# Side-chain preferences at a minibinder interface with kinesin light chain

The target is kinesin light chain from Pleosporales, possibly a single domain of it.

Target sequence: MLLEVLKKRKQILGEEHPDTISAMNNLANTLGDQGKLDESIAMLKNAYRKITVLLGNYHPHLKVVCANLTRRLLRRFAELFSQTPQDGEEELYQYTLSDFKQIFSSQHTSTILFTKLIADINAKTGLIK

Starting minibinder: SLLDELRAAFRKFDVLEQAALSGGDPDVILEEFKDFFKEIKRLEDKVLDRFDKGEPEREDIAILIAVRIELRQLKDMIEDLEEERR

Computed backbone of the complex, before any changes:
């Protein structure tokens, strides 16, 4: 149902239309609720890329897609962290950081915050090495 | 568990964001985001309490990072909405 709504909005309104972006965001939310987190992330990556190229880095919908995508990456990080043996935690951190860098770049606030918070917590606890 | 609370919080954030994208009343949306910020702040306090007591679960690190990034994003969204109303 949601996928068919998105296809119709793309066909009628175009991929760059705000209603098409809203439908993509809603489908990503539904995929996340179904436990299809990687598919949700892939959809949001595509939306983020299209908005930055077509509408600019400061378009209001970019902040919404960025926030949603950040939540998906952080949810996956927390869920995988709970399932990862202690000696695999550094690899999970690097995997998640690599996603932040590829999607947002090293200069983006979300990437900087993720890096800083990992470093701060690790310095206090020594739990991630 | 706190991981379950994080999942529920992210689901609620999804609902609030979709309402904002669908053109909901900006004043209602602003107050809902402000209330949600307080809810996430309470989750942060629960995680910090575990660290203070020396009883963190391993995933509490990831939960704390997630909560702190979300609080920053919520703060930015609230500030943007307040500026738009002025």

All structures and binding changes described here are computational predictions, not laboratory measurements.

## Contacts along helices 1 and 3

The first design changes the binder's Glu17 to Val, Gln18 to Glu and Ala62 to Tyr. On helix 1, Glu17 forms a salt bridge with the target's Arg71, and Gln18 hydrogen-bonds to its Ser22. On helix 3, Ala62 rests against the target's Phe77, Ala78 and Phe81. After these edits, the binder is predicted to hold the target far more loosely than its parent, the best design so far. Val17 loses the bridge, Glu18 keeps the hydrogen bond, and Tyr62 trades both phenylalanines for the target's Leu74 and Arg75. Lost charge pairing and crowding are both plausible causes, but the edits cannot be judged separately.

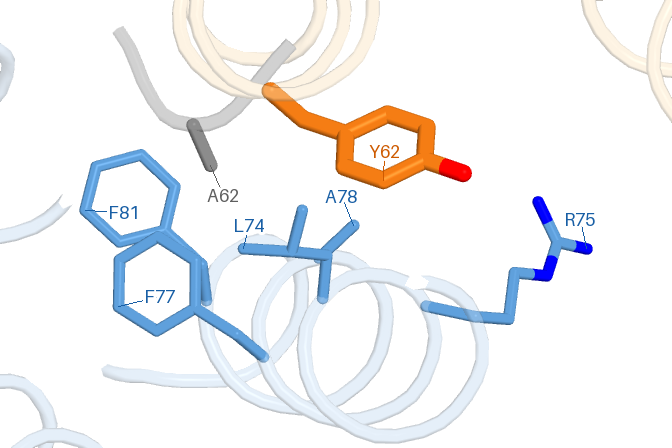
Ala62 to Tyr, with the old side chain in gray, the new one in orange and target residues, including Phe77, Ala78 and Phe81, in blue. Only one of the repeated predictions is pictured each time, with dashes for its possible hydrogen bonds; the text counts only contacts that most of the models share.

The next design changes Met77 to His on helix 3, where the methionine only grazes the target's Ala67. The prediction is that binding falls. His77 finds no lasting contact. A flexible, nonpolar chain may suit this spot better than a polar ring, though so faint an original contact explains little.

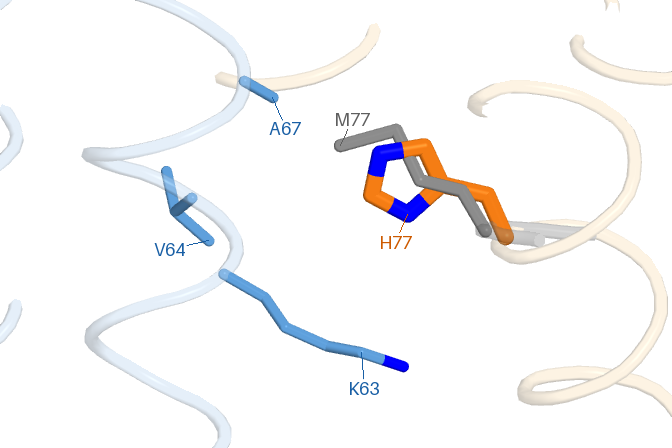
Ala67, Lys63 and Val64 of the target beside the edit of Met77 to His.

Gln73 to Leu replaces a helix 3 amide that lies against the target's Ala67 and Thr70. Relative to the parent, modelled binding deteriorates. Leu73 touches the same residues, but the binder's Ala66 loses the target's Leu74. An amide may be the better neighbour for the threonine hydroxyl, since leucine cannot hydrogen-bond to it.

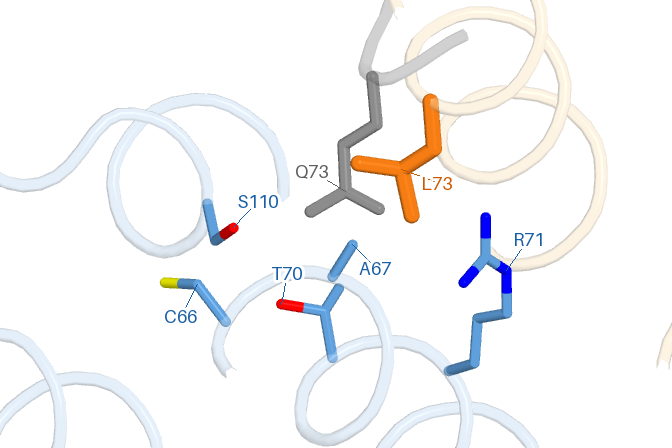
Gln73 to Leu, with the target's Ala67 and Thr70.

Ala62 to Arg, made alone, puts a long, charged side chain where alanine meets the target's Phe77, Ala78 and Phe81. Under this edit, predicted affinity drops sharply. Arg62 forms a salt bridge with the target's Glu79, but it leaves both phenylalanines and the binder shifts its pose. The site probably has room only for a compact residue, and the new bridge does not make up for the disturbed fit.

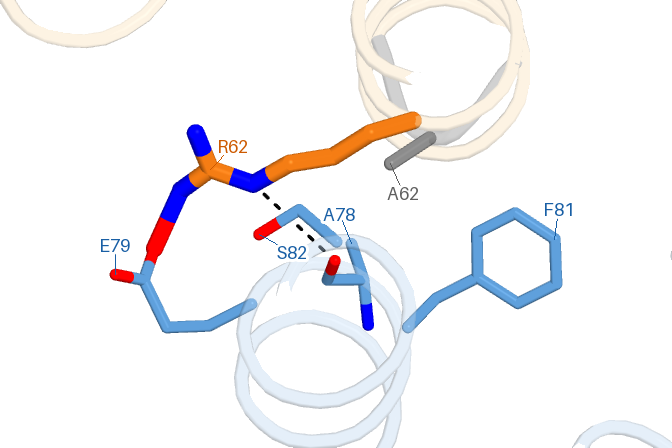
Ala62 to Arg near the target's Ala78, Glu79, Phe81 and Ser82, with the old binder laid onto the new pose.

## The polar face of helix 1

The parent is still the starting design when Asp14 is changed to Leu. The aspartate touches the target's Asn29 and forms salt bridges with its Arg71 and Arg72. Following the edit, the modelled complex is less stable. Leu14 keeps only the Asn29 contact, and the binder's Glu17 also loses its bridge to Arg71. A hydrocarbon side chain presumably leaves these arginines short of compensating charge.

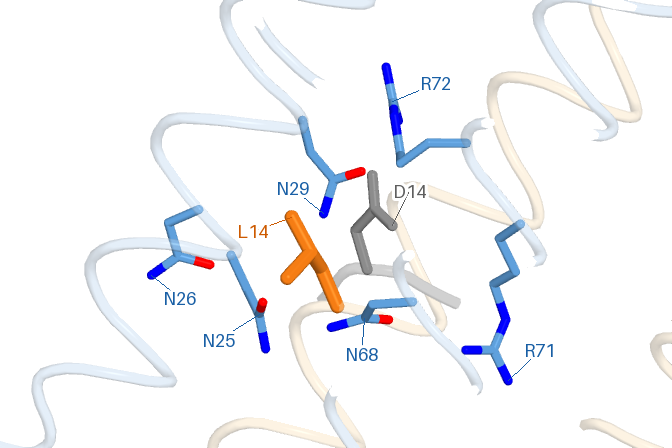
Asp14 to Leu, with the target's Asn29, Arg71 and Arg72.

Glu17 to Asp shortens the acid that lies against the target's Val64 and pairs with its Arg71. The edit is predicted to be neutral for binding, and the parent stays. Asp17 preserves both interactions, which suggests that either length can deliver the charge.

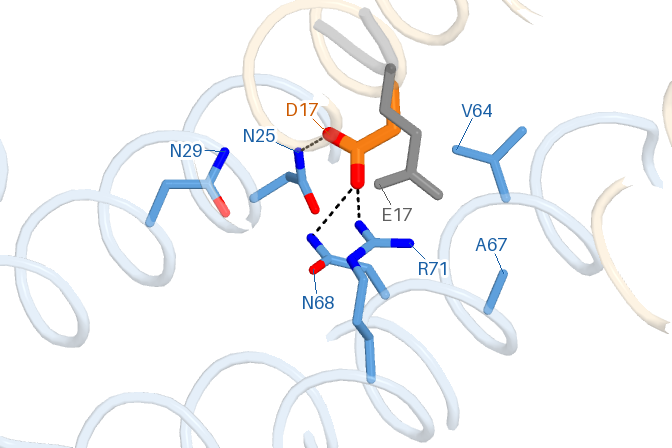
Glu17 to Asp, with the target's Val64 and Arg71.

Gln18 to Ser trims a side chain that hydrogen-bonds to the target's Ser22 and leans on its Asn26. The binder is expected to hold on about as tightly as the parent, and the edit is not kept. Ser18 hydrogen-bonds to Asn26 instead, so this polar patch seems to accept more than one arrangement.

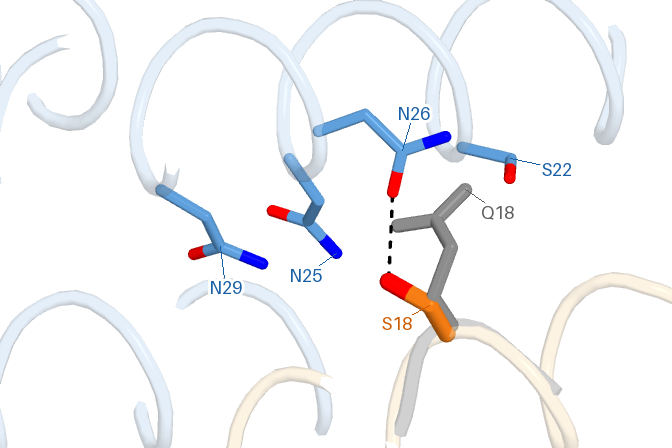
Gln18 to Ser, with the target's Ser22, Asn25 and Asn26.

Asp14 to Gln places a neutral amide at the position that bridges to the target's Arg71 and Arg72. In the prediction, binding is down. Gln14 hydrogen-bonds to the target's Asp33 and Arg72 but can form no salt bridge. Since leucine and glutamine both fall short, the likely requirement is negative charge rather than polarity alone.

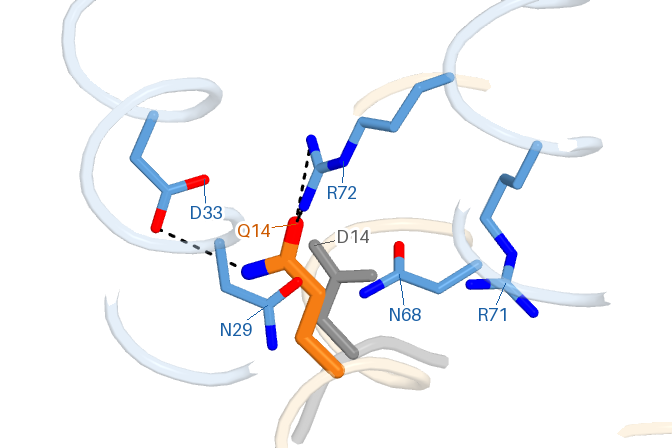
Asp14 to Gln, with the target's Asp33, Arg71 and Arg72.

The following design combines Glu17 to Gln with two helix 3 edits, Glu59 to Asp and Ile69 to Val. In the parent, Glu17 pairs with the target's Arg71, Glu59 touches its Ser82, and Ile69 nestles among its Leu74, Leu113, Phe114 and Leu117. Computed binding deteriorates greatly. Gln17 loses the salt bridge, Asp59 still reaches Ser82, and Val69 no longer meets Phe114. The missing charge and the thinner hydrophobic packing could each contribute, but neither is isolated.

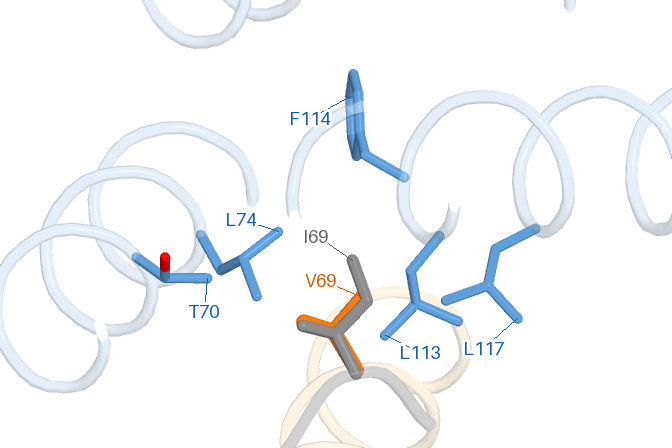
Ile69 to Val, with the target's Leu74, Leu113, Phe114 and Leu117.

Phe13 to Ala removes a helix 1 ring that lies against the target's Arg71. Predicted affinity goes up, and this design becomes the parent. Ala13 still touches Arg71, which gains a salt bridge with the binder's Glu70. Removing the ring may let the arginine settle among the binder's acids. That bridge is unlikely to be the whole explanation, however, because it also appears in both Asp14 variants.

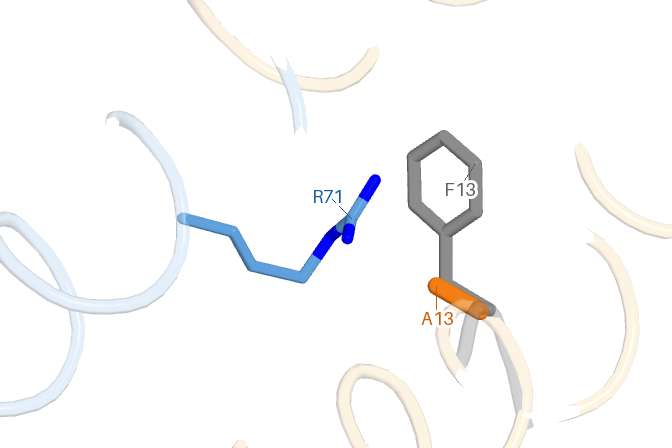
Phe13 to Ala, with the target's Arg71.

## The C-terminus and the hydrophobic face of helix 3

With Ala13 in place, Arg86 to Ser alters the binder's C-terminal residue, which has no persistent contact with the target. The complex is predicted to be equally stable, and the parent is unchanged. Ser86 also stays clear of the target, so the interface probably senses little of this position.

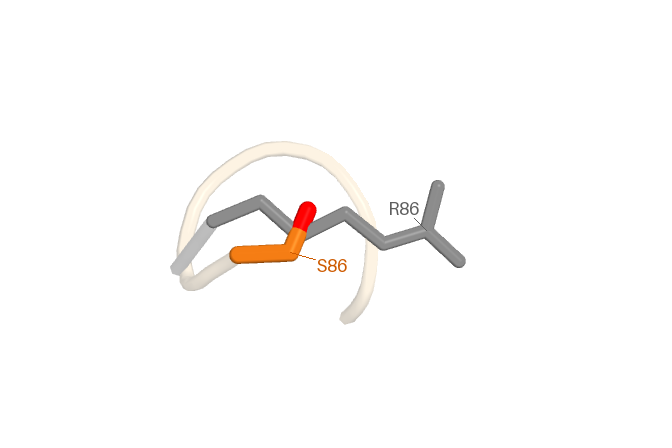
Arg86 to Ser, with no target residue close enough to be drawn.

Arg68 to Lys exchanges basic residues on helix 3, where the arginine lies along the target's Leu117. The edit is computed to be neutral and is not carried forward. Lys68 makes the same contact, probably through the aliphatic stem common to both side chains.

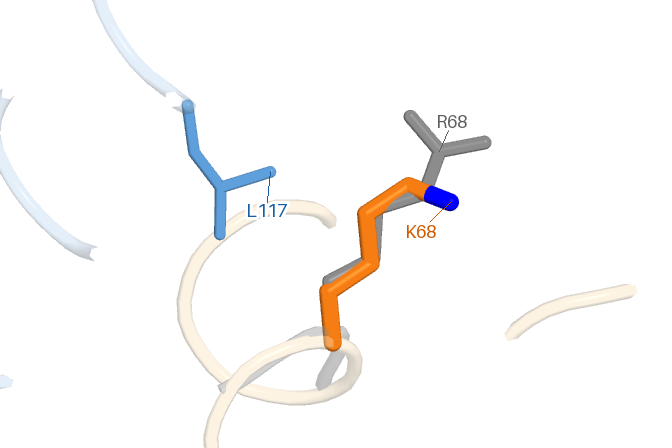
Arg68 to Lys, with the target's Leu117.

Ile61 to Trp enlarges a residue that rests on the target's Ile121 and Leu127. The modelled binder holds on about as tightly as the parent, so isoleucine stays. Trp61 meets the same partners. With Leu127 in a loop, this end of the hydrophobic surface may be open enough to admit bulk without rewarding it.

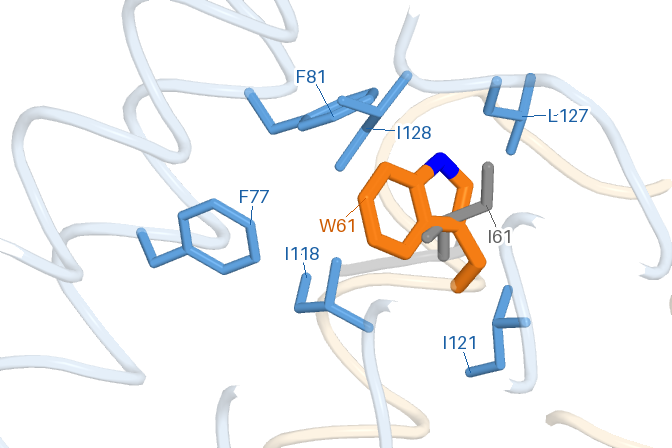
Ile61 to Trp, with the target's Ile121, Leu127 and Ile128.

Ala62 to Pro returns to the position facing the target's Phe77, Ala78 and Phe81. Predicted binding is up, and the design, carrying Ala13 and Pro62, becomes the parent. Unlike tyrosine and arginine, proline retains all of alanine's partners. Its compact, nonpolar ring may fill the site more snugly, and its position near the start of helix 3 may limit the usual cost of proline in a helix.

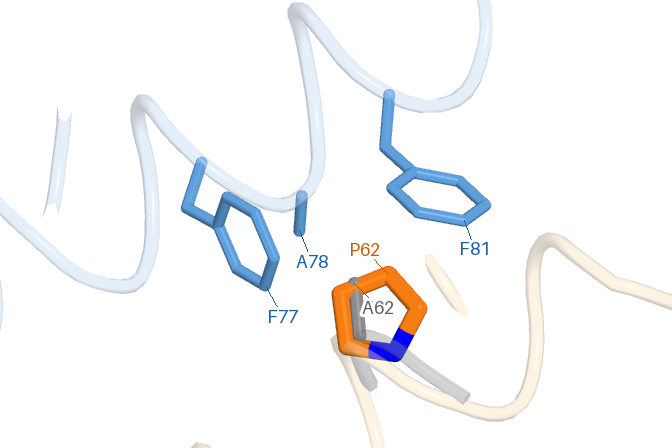
Ala62 to Pro, with the target's Phe77, Ala78 and Phe81.

Arg58 to Pro lies a turn earlier in that helix, where the arginine forms a salt bridge with the target's Glu89. Relative to the parent, binding is expected to deteriorate, and arginine is retained. Pro58 touches the target's Phe81 but cannot pair with Glu89. The lost bridge is the likeliest cause, although added backbone rigidity may also matter.

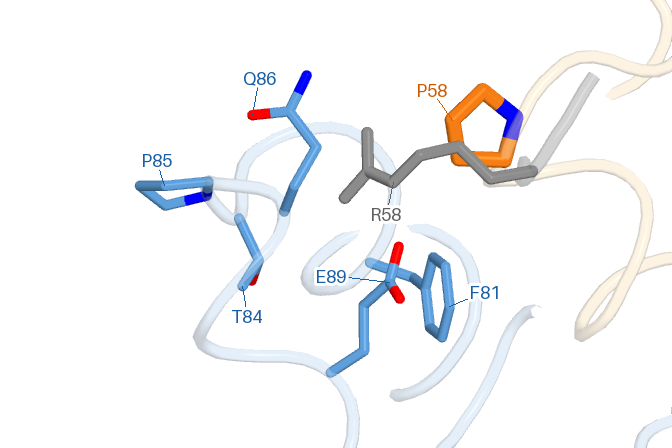
Arg58 to Pro, with the target's Phe81 and Glu89.

## The rim of the interface

Another design changes Ser22 to Asp on helix 1, Ile40 to Leu on helix 2 and Arg72 to Tyr on helix 3. The binder's Ser22 only brushes the target's own Ser22, Ile40 has no regular target partner, and the binder's Arg72 lies against the target's Leu113. Under these edits, predicted affinity rises, and all three are kept. Asp22 hydrogen-bonds to the target's Ser22, Leu40 remains off the interface, and Tyr72 covers the target's Thr109 as well as Leu113. The added hydrogen bond and the broader packing are both plausible sources of the gain, but no single edit can be credited.

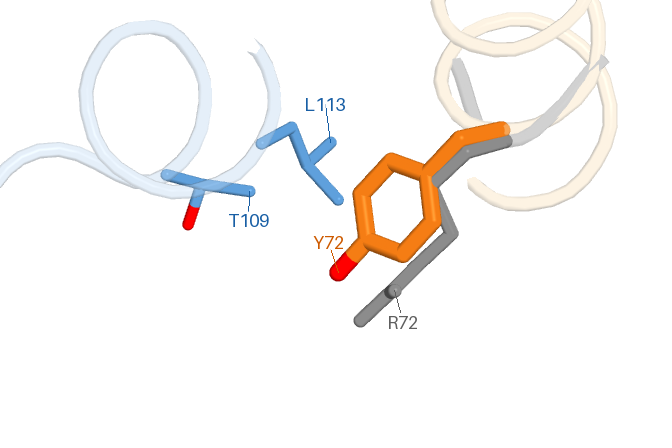
Arg72 to Tyr, with the target's Thr109 and Leu113.

## The interface as a whole

That last design is the best overall, differing from the start by Ala13, Asp22, Leu40, Pro62 and Tyr72. It is predicted to bind far better than the starting design, and its interface is modelled with confidence.

Final sequence: SLLDELRAAFRKADVLEQAALDGGDPDVILEEFKDFFKELKRLEDKVLDRFDKGEPEREDIPILIAVRIELYQLKDMIEDLEEERR

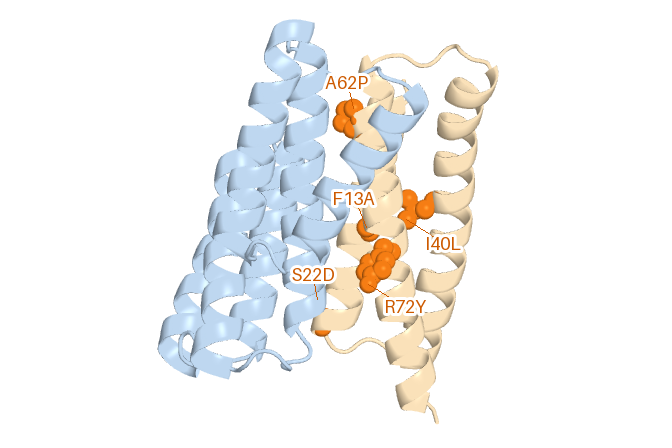
The final complex, with the target in pale blue, the binder in pale orange and the side chains that differ from the start as orange spheres.

The predictions favor a binder that meets the target's Arg71 and Arg72 with negative charge. Binder position 14 does best as aspartate, position 17 accepts either acid, and Glu70 adds a further bridge to Arg71. Alanine is preferred to phenylalanine at neighbouring position 13, while position 18 accepts glutamine or serine. At the start of helix 3, Arg58 supplies a positive partner for the target's Glu89.

They also favor close nonpolar packing along helix 3. The binder's Ile61, Ile65 and Ile69 cover the target surface formed by Leu74, Leu113, Phe114, Leu117, Ile118 and Ile121, although Ile65 is never varied and Ile69 only alongside other edits. Position 62 calls for a compact, nonpolar residue against the target's Phe77, Ala78 and Phe81, with proline ahead of alanine. Positions 61, 68 and 86 tolerate the substitutions tried, and Asp22, Leu40 and Tyr72 are supported only as a set.

The predictions disfavor neutral residues at binder position 14, long or bulky ones at 62, proline at 58, leucine at 73 and histidine at 77. They also advise caution in removing the charge at 17, since both designs that do so, each with other edits, are predicted to bind far more weakly.